# Minibinder mutants against ribosomal protein bL9

The target was large ribosomal subunit protein bL9.

Target sequence: MQVILLENIQKLGNLGDIINVKAGYTRNFLIPKGKAKLATKTNLVEFELIRAKLQIAEAKTLKNAKAIETKMTNTICIIQANASEEGKLFGSINTTDIQTSLIKSGFKIEKRNIDIPETIRHTGEYKININLHTNITVSVKIVIEALQKV

Starting binder sequence: LERLRREYYREEDRYDEAAERVWARIDRVRAELRRLAASDDDSEANERRVEAAMQRLIRLLELAAEQTEDAVRMADESFARIDEAARNQ

A model of the two together, with the target as the first chain:
């Protein structure tokens, strides 16, 4: 008899698993205790169809994030800013400046996903972190150059 | 009484085996859907393959649900006969 688990049960399975169990165990324990429900049309088809659609959507999102990671790894962003003769910037580089540079390079990244490990106050080369997906973070090289004329 | 119980357990095993076969097919369609979703192929042909696999999944889930409903009816009928036989002992 097929049931959907409504909680984690040791040696049977996890919440949402569909398992095959004996009718006596189902009828006298699992269902009366609220630990499972029957895998009937109402309980099974809608639930598993939603799960399948969510899994497909997640796989597509992950695939897109990996494609962006591959392209970003080969990208160097150049940012021109006002600087002294010694290369000291008049301000610091913020996430907006990096987002704008990424857009020019063809990447649409939200500012909350841009991590600047250390404050950038001089010209030079830096690495920043871009969060593309759960457990996918890419390190991007940026080059800060002195702007001769605004 | 014992004959009725043996008949029930034999039928339960048949339903369990049939369910295992249907769920094996469901798992294969799930694996196909994961493979198609991970593919680099964004063509209309690939979209049609995804839709076809989703329709197969729906049909198999409906079959699995029907098997569960049939198993419940069989169990209810069998236990009613067993309980009646136990009272007439």
């Amino acid at each position: 008899m097929q049931v959907i688990l409504l909680e984690n049960i040791q040696k049977l399975g996890n919440l949402g698993d569909i398992i095959n169990v004996k009718a006596g165990y189902t009828r006298n324990f699992l269902i009366p205790k609220g630990k499972a429900k029957l895998a009937t049309k109402t309980n099974l088809v809608e639930f598993e169809l939603i799960r399948a659609k969510l899994q497909i959507a997640e796989a597509k999102t992950l695939k897109n994030a990996k494609a962006i990671e591959t392209k970003m790894t080969n990208t160097i962003c150049i940012i021109q800013a006002n600087a002294s003769e010694e290369g000291k910037l008049f301000g610091s580089i913020n996430t907006t400046d990096i987002q704008t540079s990424l857009i020019k390079s063809g990447f649409k990244i939200e500012k909350r996903n841009i991590d600047i490990p250390e404050t950038i106050r001089h010209t030079g080369e830096y690495k920043i972190n871009i969060n593309l997906h759960t457990n996918i973070t890419v390190s991007v090289k940026i080059v800060i150059e002195a702007l001769q004329k605004v | 009484l014992e004959r009725l119980r043996r008949e029930y357990y034999r039928e339960e095993d048949r339903y369990d085996e049939a369910a295992e076969r249907v769920w094996a097919r469901i798992d294969r369609v799930r694996a196909e859907l994961r493979r198609l979703a991970a593919s680099d192929d964004d063509s209309e042909a690939n979209e049609r393959r995804v839709e076809a696999a989703m329709q197969r999944l729906i049909r198999l889930l409906e079959l699995a649900a029907e098997q569960t409903e049939d198993a419940v009816r069989m169990a209810d009928e069998s236990f009613a006969r067993i309980d009646e036989a136990a009272r007439n002992q």

All structures and outcomes here were computed predictions, not measurements.

## Leucine in place of Ala65, phenylalanine in place of Glu69

The thing to know about this pair of mutations is that it weakened the predicted interaction. Binder Ala65 had rested against target Thr40 and Lys41, while Glu69 had touched the threonine and hydrogen-bonded to the lysine's backbone. The mutant could not be placed with confidence. Crowding or a lost hydrogen bond may have been responsible, but neither mutation could be singled out.

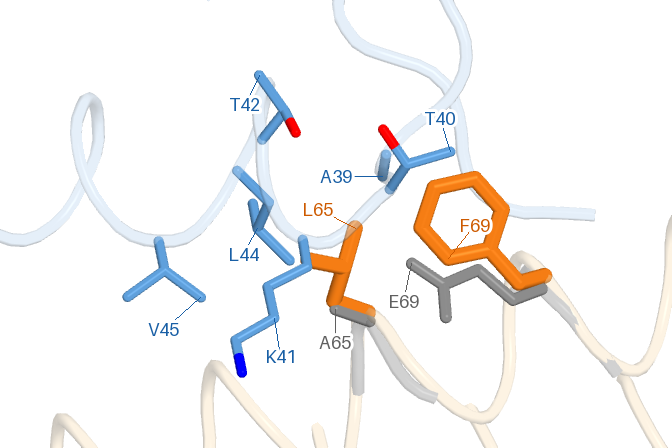
Leu65 and Phe69 (orange) overlaid on Ala65 and Glu69 (gray) in the earlier design's pose, near target Thr40, Lys41 and Leu44 (blue). Throughout, dashed lines are the polar contacts of just the one model drawn; the description keeps to bonds found in a majority of the models.

## Isoleucine in place of Val50

For predicted binding, isoleucine in place of Val50 was beneficial. The valine, on the binder's second helix, had made no consistent contact, whereas isoleucine just reached target Ile56 and Lys60. Binder Glu47 also gained a salt bridge to that lysine, and binder Glu62 met target Val45. The extra carbon may have helped seat the helix. Ile50 was carried forward.

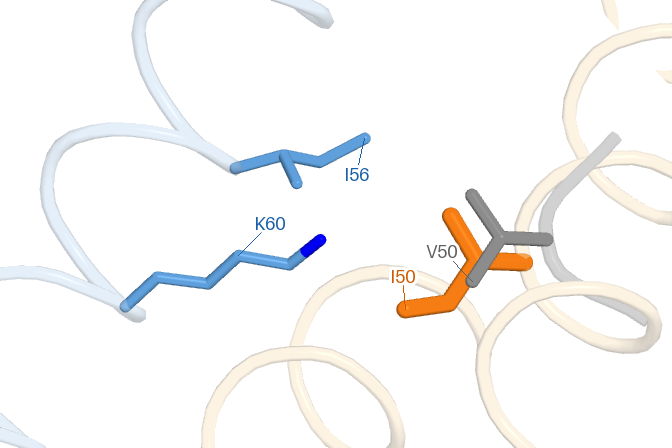
Isoleucine in place of Val50, with target Ile56 and Lys60.

## Leucine in place of Ala38

Against the running best, leucine in place of Ala38 likely won on modelled binding. Alanine, at the end of the first helix, had only grazed target Ala59 and Lys63. Leucine packed against target Ala59, plausibly burying more nonpolar surface, and was kept.

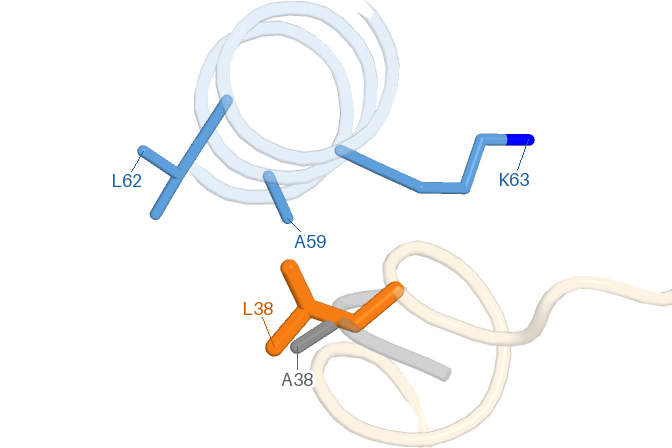
Leucine in place of Ala38, with target Ala59, Leu62 and Lys63.

## Glutamine in place of Glu12

Per the model, glutamine in place of Glu12 probably lowered affinity sharply. This first-helix glutamate had lain against target Lys22, formed a salt bridge with it and hydrogen-bonded to the backbone of target Ala23. No reliable complex emerged for the mutant. Glutamine has nearly the same shape but is neutral, which suggested that the carboxylate mattered.

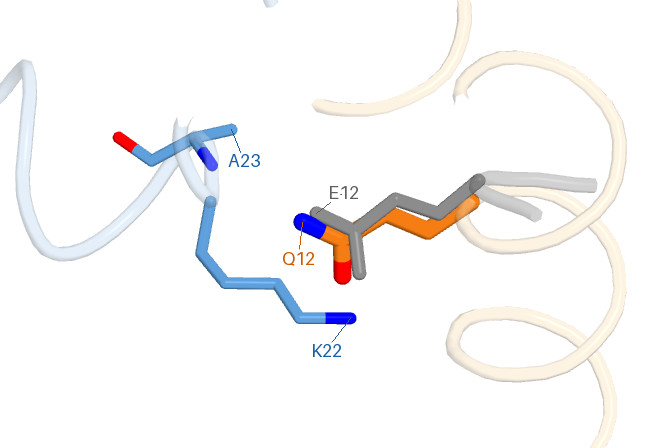
Glutamine in place of Glu12, with target Lys22 and Ala23.

## Valine in place of Glu12

The main point about valine in place of Glu12 was that it greatly weakened the predicted interaction. The binder's placement was again uncertain. Short and nonpolar, valine could neither pair with target Lys22 nor accept the backbone hydrogen bond, consistent with a need for an acidic group here. Glu12 stayed.

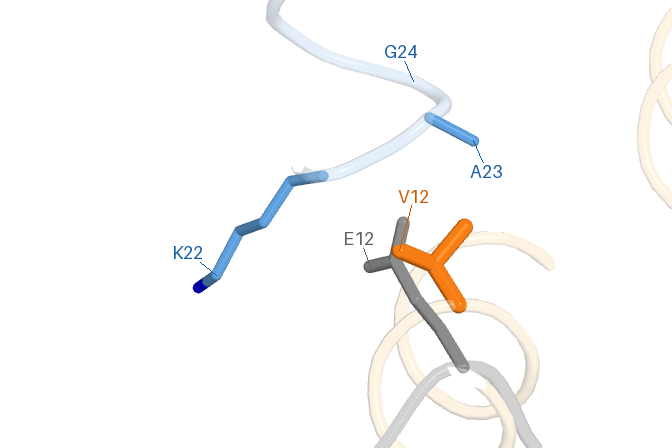
Valine in place of Glu12, with target Lys22, Ala23 and Gly24.

## Arginine in place of Ala75

For computed binding, arginine in place of Ala75 was about neutral. On the second helix, alanine had brushed target Met1, Ala23 and Arg27, and arginine brushed only the last. Binder Glu12 and Asp13 lost their salt bridges to target Lys22, and the glutamate lost its backbone hydrogen bond. Perhaps in compensation, it paired with target Arg27 and leaned on target Ala23, while binder Asp16 met the lysine. Ala75 was retained.

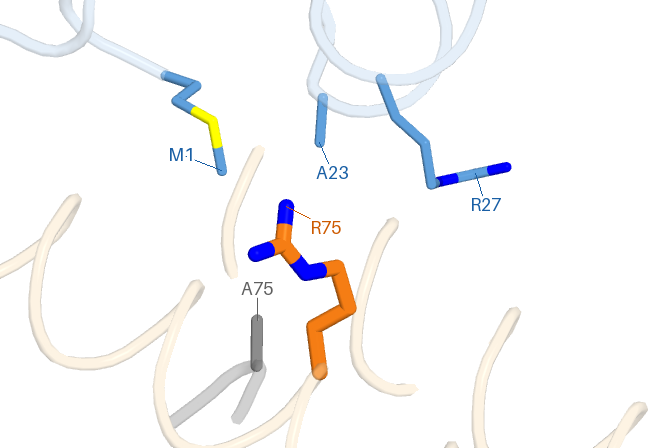
Arginine in place of Ala75, with target Met1, Ala23 and Arg27.

## Alanine in place of Val72

Alanine in place of Val72 likely beat the running best on predicted binding. Valine had packed from the second helix against target Met1 and Leu38, which alanine hardly reached. Binder Thr68 gained contact with target Leu38, while binder Ala37 lost contact with target Lys60. The smaller side chain may have let the helix settle more comfortably. Ala72 joined the running best.

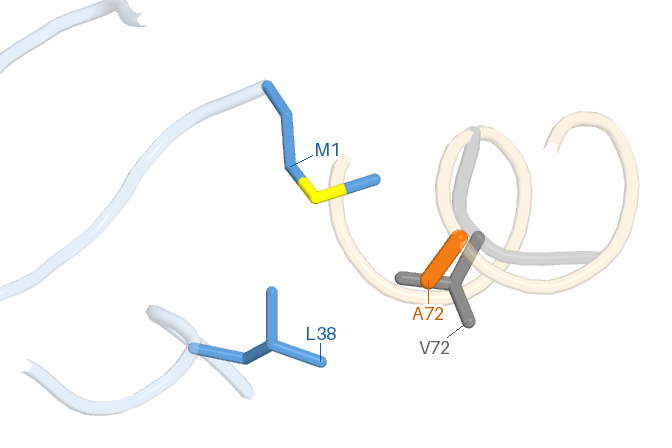
Alanine in place of Val72, with target Met1 and Leu38.

## Tyrosine in place of Phe79

Per the model, tyrosine in place of Phe79 probably did not alter affinity. Either ring, late in the second helix, lay against target Arg27, and the added hydroxyl found no evident partner. Phe79 stayed.

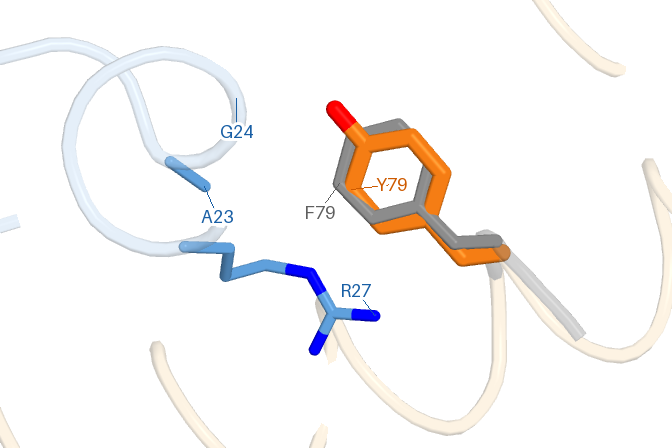
Tyrosine in place of Phe79, with target Ala23, Gly24 and Arg27.

## Lysine in place of Glu69

The thing to know about lysine in place of Glu69 is that it severely weakened the modelled interaction. Glutamate had packed against target Thr40 and hydrogen-bonded to the backbone of target Lys41, but the mutant had no dependable binding arrangement. A lysine side chain cannot accept that bond, and its positive charge may also have been unwelcome beside the target's lysine.

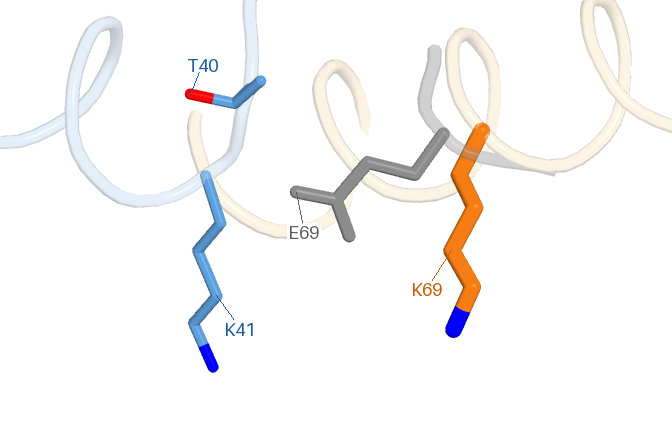
Lysine in place of Glu69, with target Thr40 and Lys41.

## Glutamate in place of Asp16

For predicted binding, glutamate in place of Asp16 was essentially neutral. The first-helix aspartate had hydrogen-bonded to the backbone of target Met1. The longer acid instead touched target Asn20 and formed a salt bridge with target Lys22, apparently an even trade. It was not adopted.

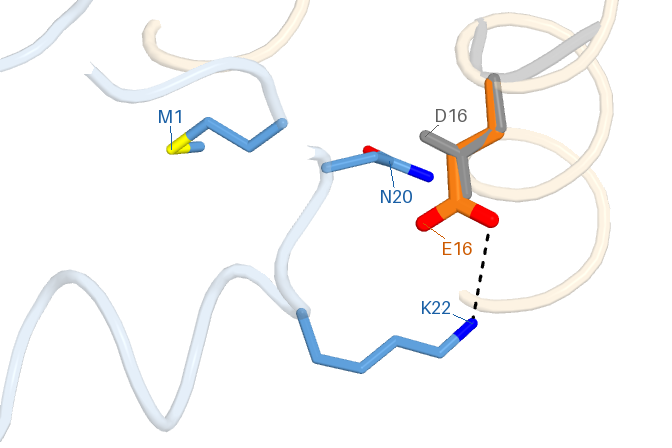
Glutamate in place of Asp16, with target Met1, Asn20 and Lys22.

## Methionine in place of Leu33

Against the running best, methionine in place of Leu33 likely tied on computed binding. Both side chains reached from the first helix to target Ile56, suggesting that either medium-sized nonpolar residue could serve. Binder Ala37 regained target Lys60, while binder Met54 lost target Ile56. Leu33 remained.

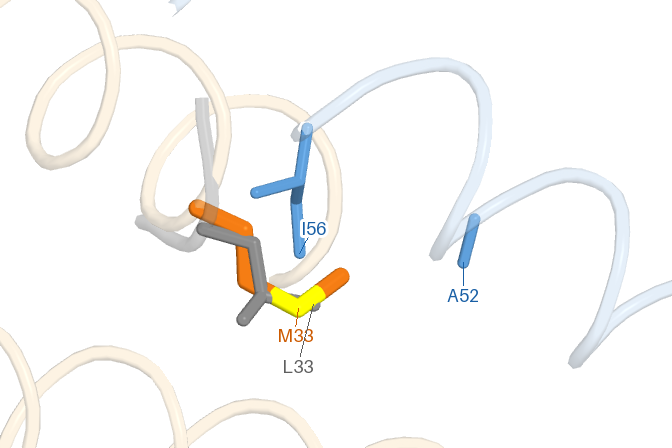
Methionine in place of Leu33, with target Ala52 and Ile56.

## Leucine in place of Ala37

According to the model, leucine in place of Ala37 probably cut affinity by a wide margin. Alanine's methyl group had sat against target Ile56, and with leucine no convincing complex formed. This first-helix position probably lacked room, although the same substitution had helped one residue along.

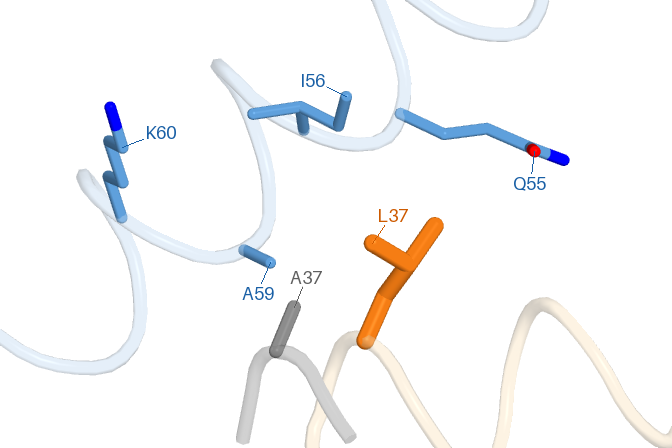
Leucine in place of Ala37, with target Gln55, Ile56, Ala59 and Lys60.

## Glutamate in place of Ala65

What mattered about glutamate in place of Ala65 was that it left the predicted interaction much weaker. Alanine had fitted against target Thr40 and Lys41, whereas the mutant could not be positioned reliably, despite offering an acid near a lysine. Limited space would fit both this result and the earlier double mutant containing Leu65.

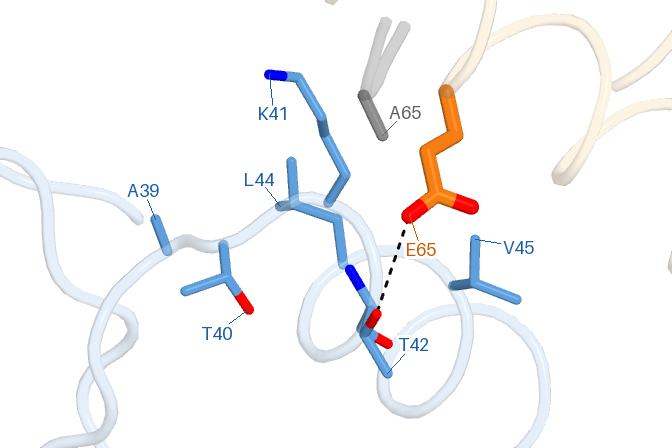
Glutamate in place of Ala65, with target Thr40, Lys41 and Leu44.

## Tryptophan in place of Met54

For modelled binding, tryptophan in place of Met54 was detrimental. This second-helix methionine had covered target Ala52, Lys53 and Ile56, and tryptophan exchanged the last for target Leu49. Binder Asp42 and Glu47 lost salt bridges to target Lys63 and Lys60, respectively, and binder Arg30 lost a hydrogen bond to the target Glu48 backbone. Binder Asp16, Leu38 and Asp40 gained polar contacts, but the rigid ring may have disturbed the fit more than these repaid. Met54 stayed.

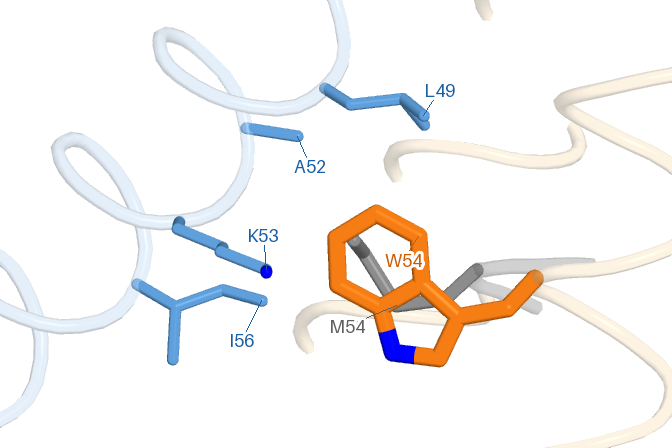
Tryptophan in place of Met54, with target Leu49, Ala52, Lys53 and Ile56.

## Phenylalanine in place of Tyr8, arginine in place of Ile58

Against the running best, these two mutations likely won on predicted binding. Either ring at binder position 8 only skimmed target Ala23. On the second helix, Arg58 preserved isoleucine's contact with target Leu49 and added a salt bridge to target Glu46. Binder Phe79 gained target Ala23 and Gly24, while binder Glu12 lost its salt bridge to target Lys22 and binder Arg30 its backbone hydrogen bond. Arginine's nonpolar stem and charged tip seemed to suit the site, but neither mutation was tested alone. Both were kept.

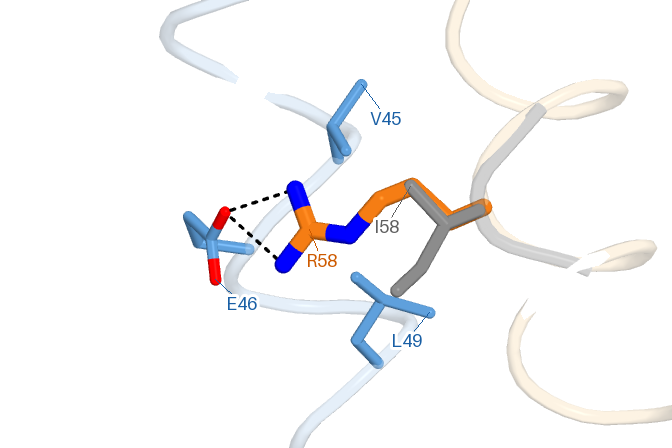
Arginine in place of Ile58, with target Val45, Glu46 and Leu49.

## Tyrosine in place of Asp42

Per the model, tyrosine in place of Asp42 probably left affinity unchanged. Aspartate, in the loop between the helices, had formed a salt bridge with target Lys63. Tyrosine lay against that lysine and hydrogen-bonded to target Asn64, while the binder's Ala37 backbone also bonded to the lysine. These contacts may have offset the lost charge pair. Asp42 was retained.

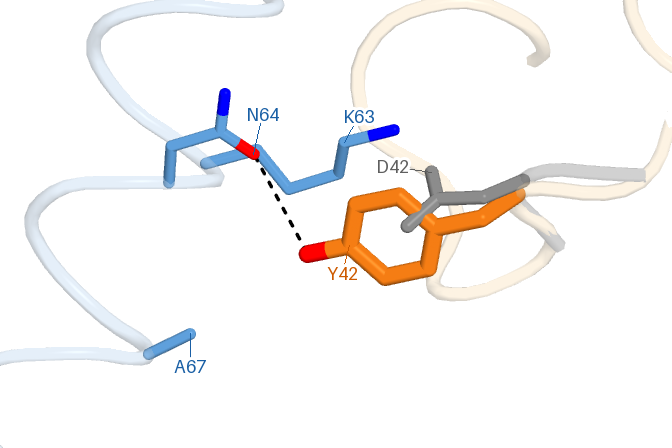
Tyrosine in place of Asp42, with target Lys63, Asn64 and Ala67.

## The resulting design and the target's preferences

The overall best carried Phe8, Leu38, Ile50, Arg58 and Ala72. It was predicted to bind far better than the start, with a confidently modelled interface.

Final binder sequence: LERLRREFYREEDRYDEAAERVWARIDRVRAELRRLALSDDDSEANERRIEAAMQRLRRLLELAAEQTEDAARMADESFARIDEAARNQ

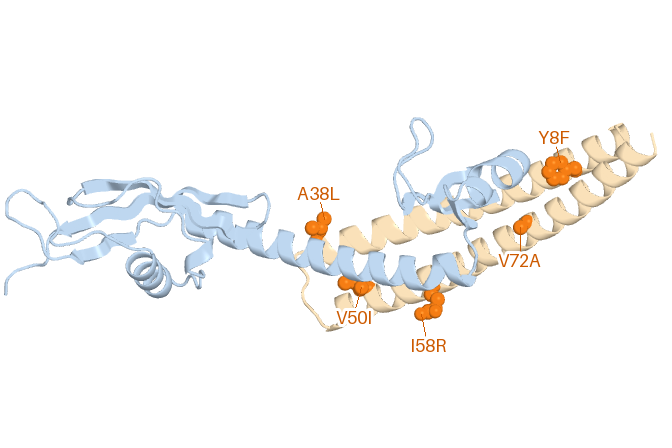
The final complex, with the target pale blue, the binder pale orange and side chains that differ from the start as orange spheres.

The predictions favored acidic binder residues at 12, 13 and 16 around target Lys22, and glutamate at 69 beside the target Lys41 backbone. Binder Glu12 and Glu69 both ended with backbone hydrogen bonds and no salt bridge, so charge pairing was probably only part of the story. Binder Arg30 and Arg58 paired with target Glu48 and Glu46, and binder Asp42 and Glu47 with target Lys63 and Lys60.

For packing, the favored binder set Trp23 against target Gln2, Ile18 and Leu44, an aromatic ring at 79 against target Arg27, and medium-sized nonpolar side chains at 33, 38, 50, 54, 57 and 61 along the target's helix. The predictions preferred alanine at binder positions 37, 65 and 72, and argued against adding bulk at 37, 54 or 65 or removing the carboxylate at 12 or 69.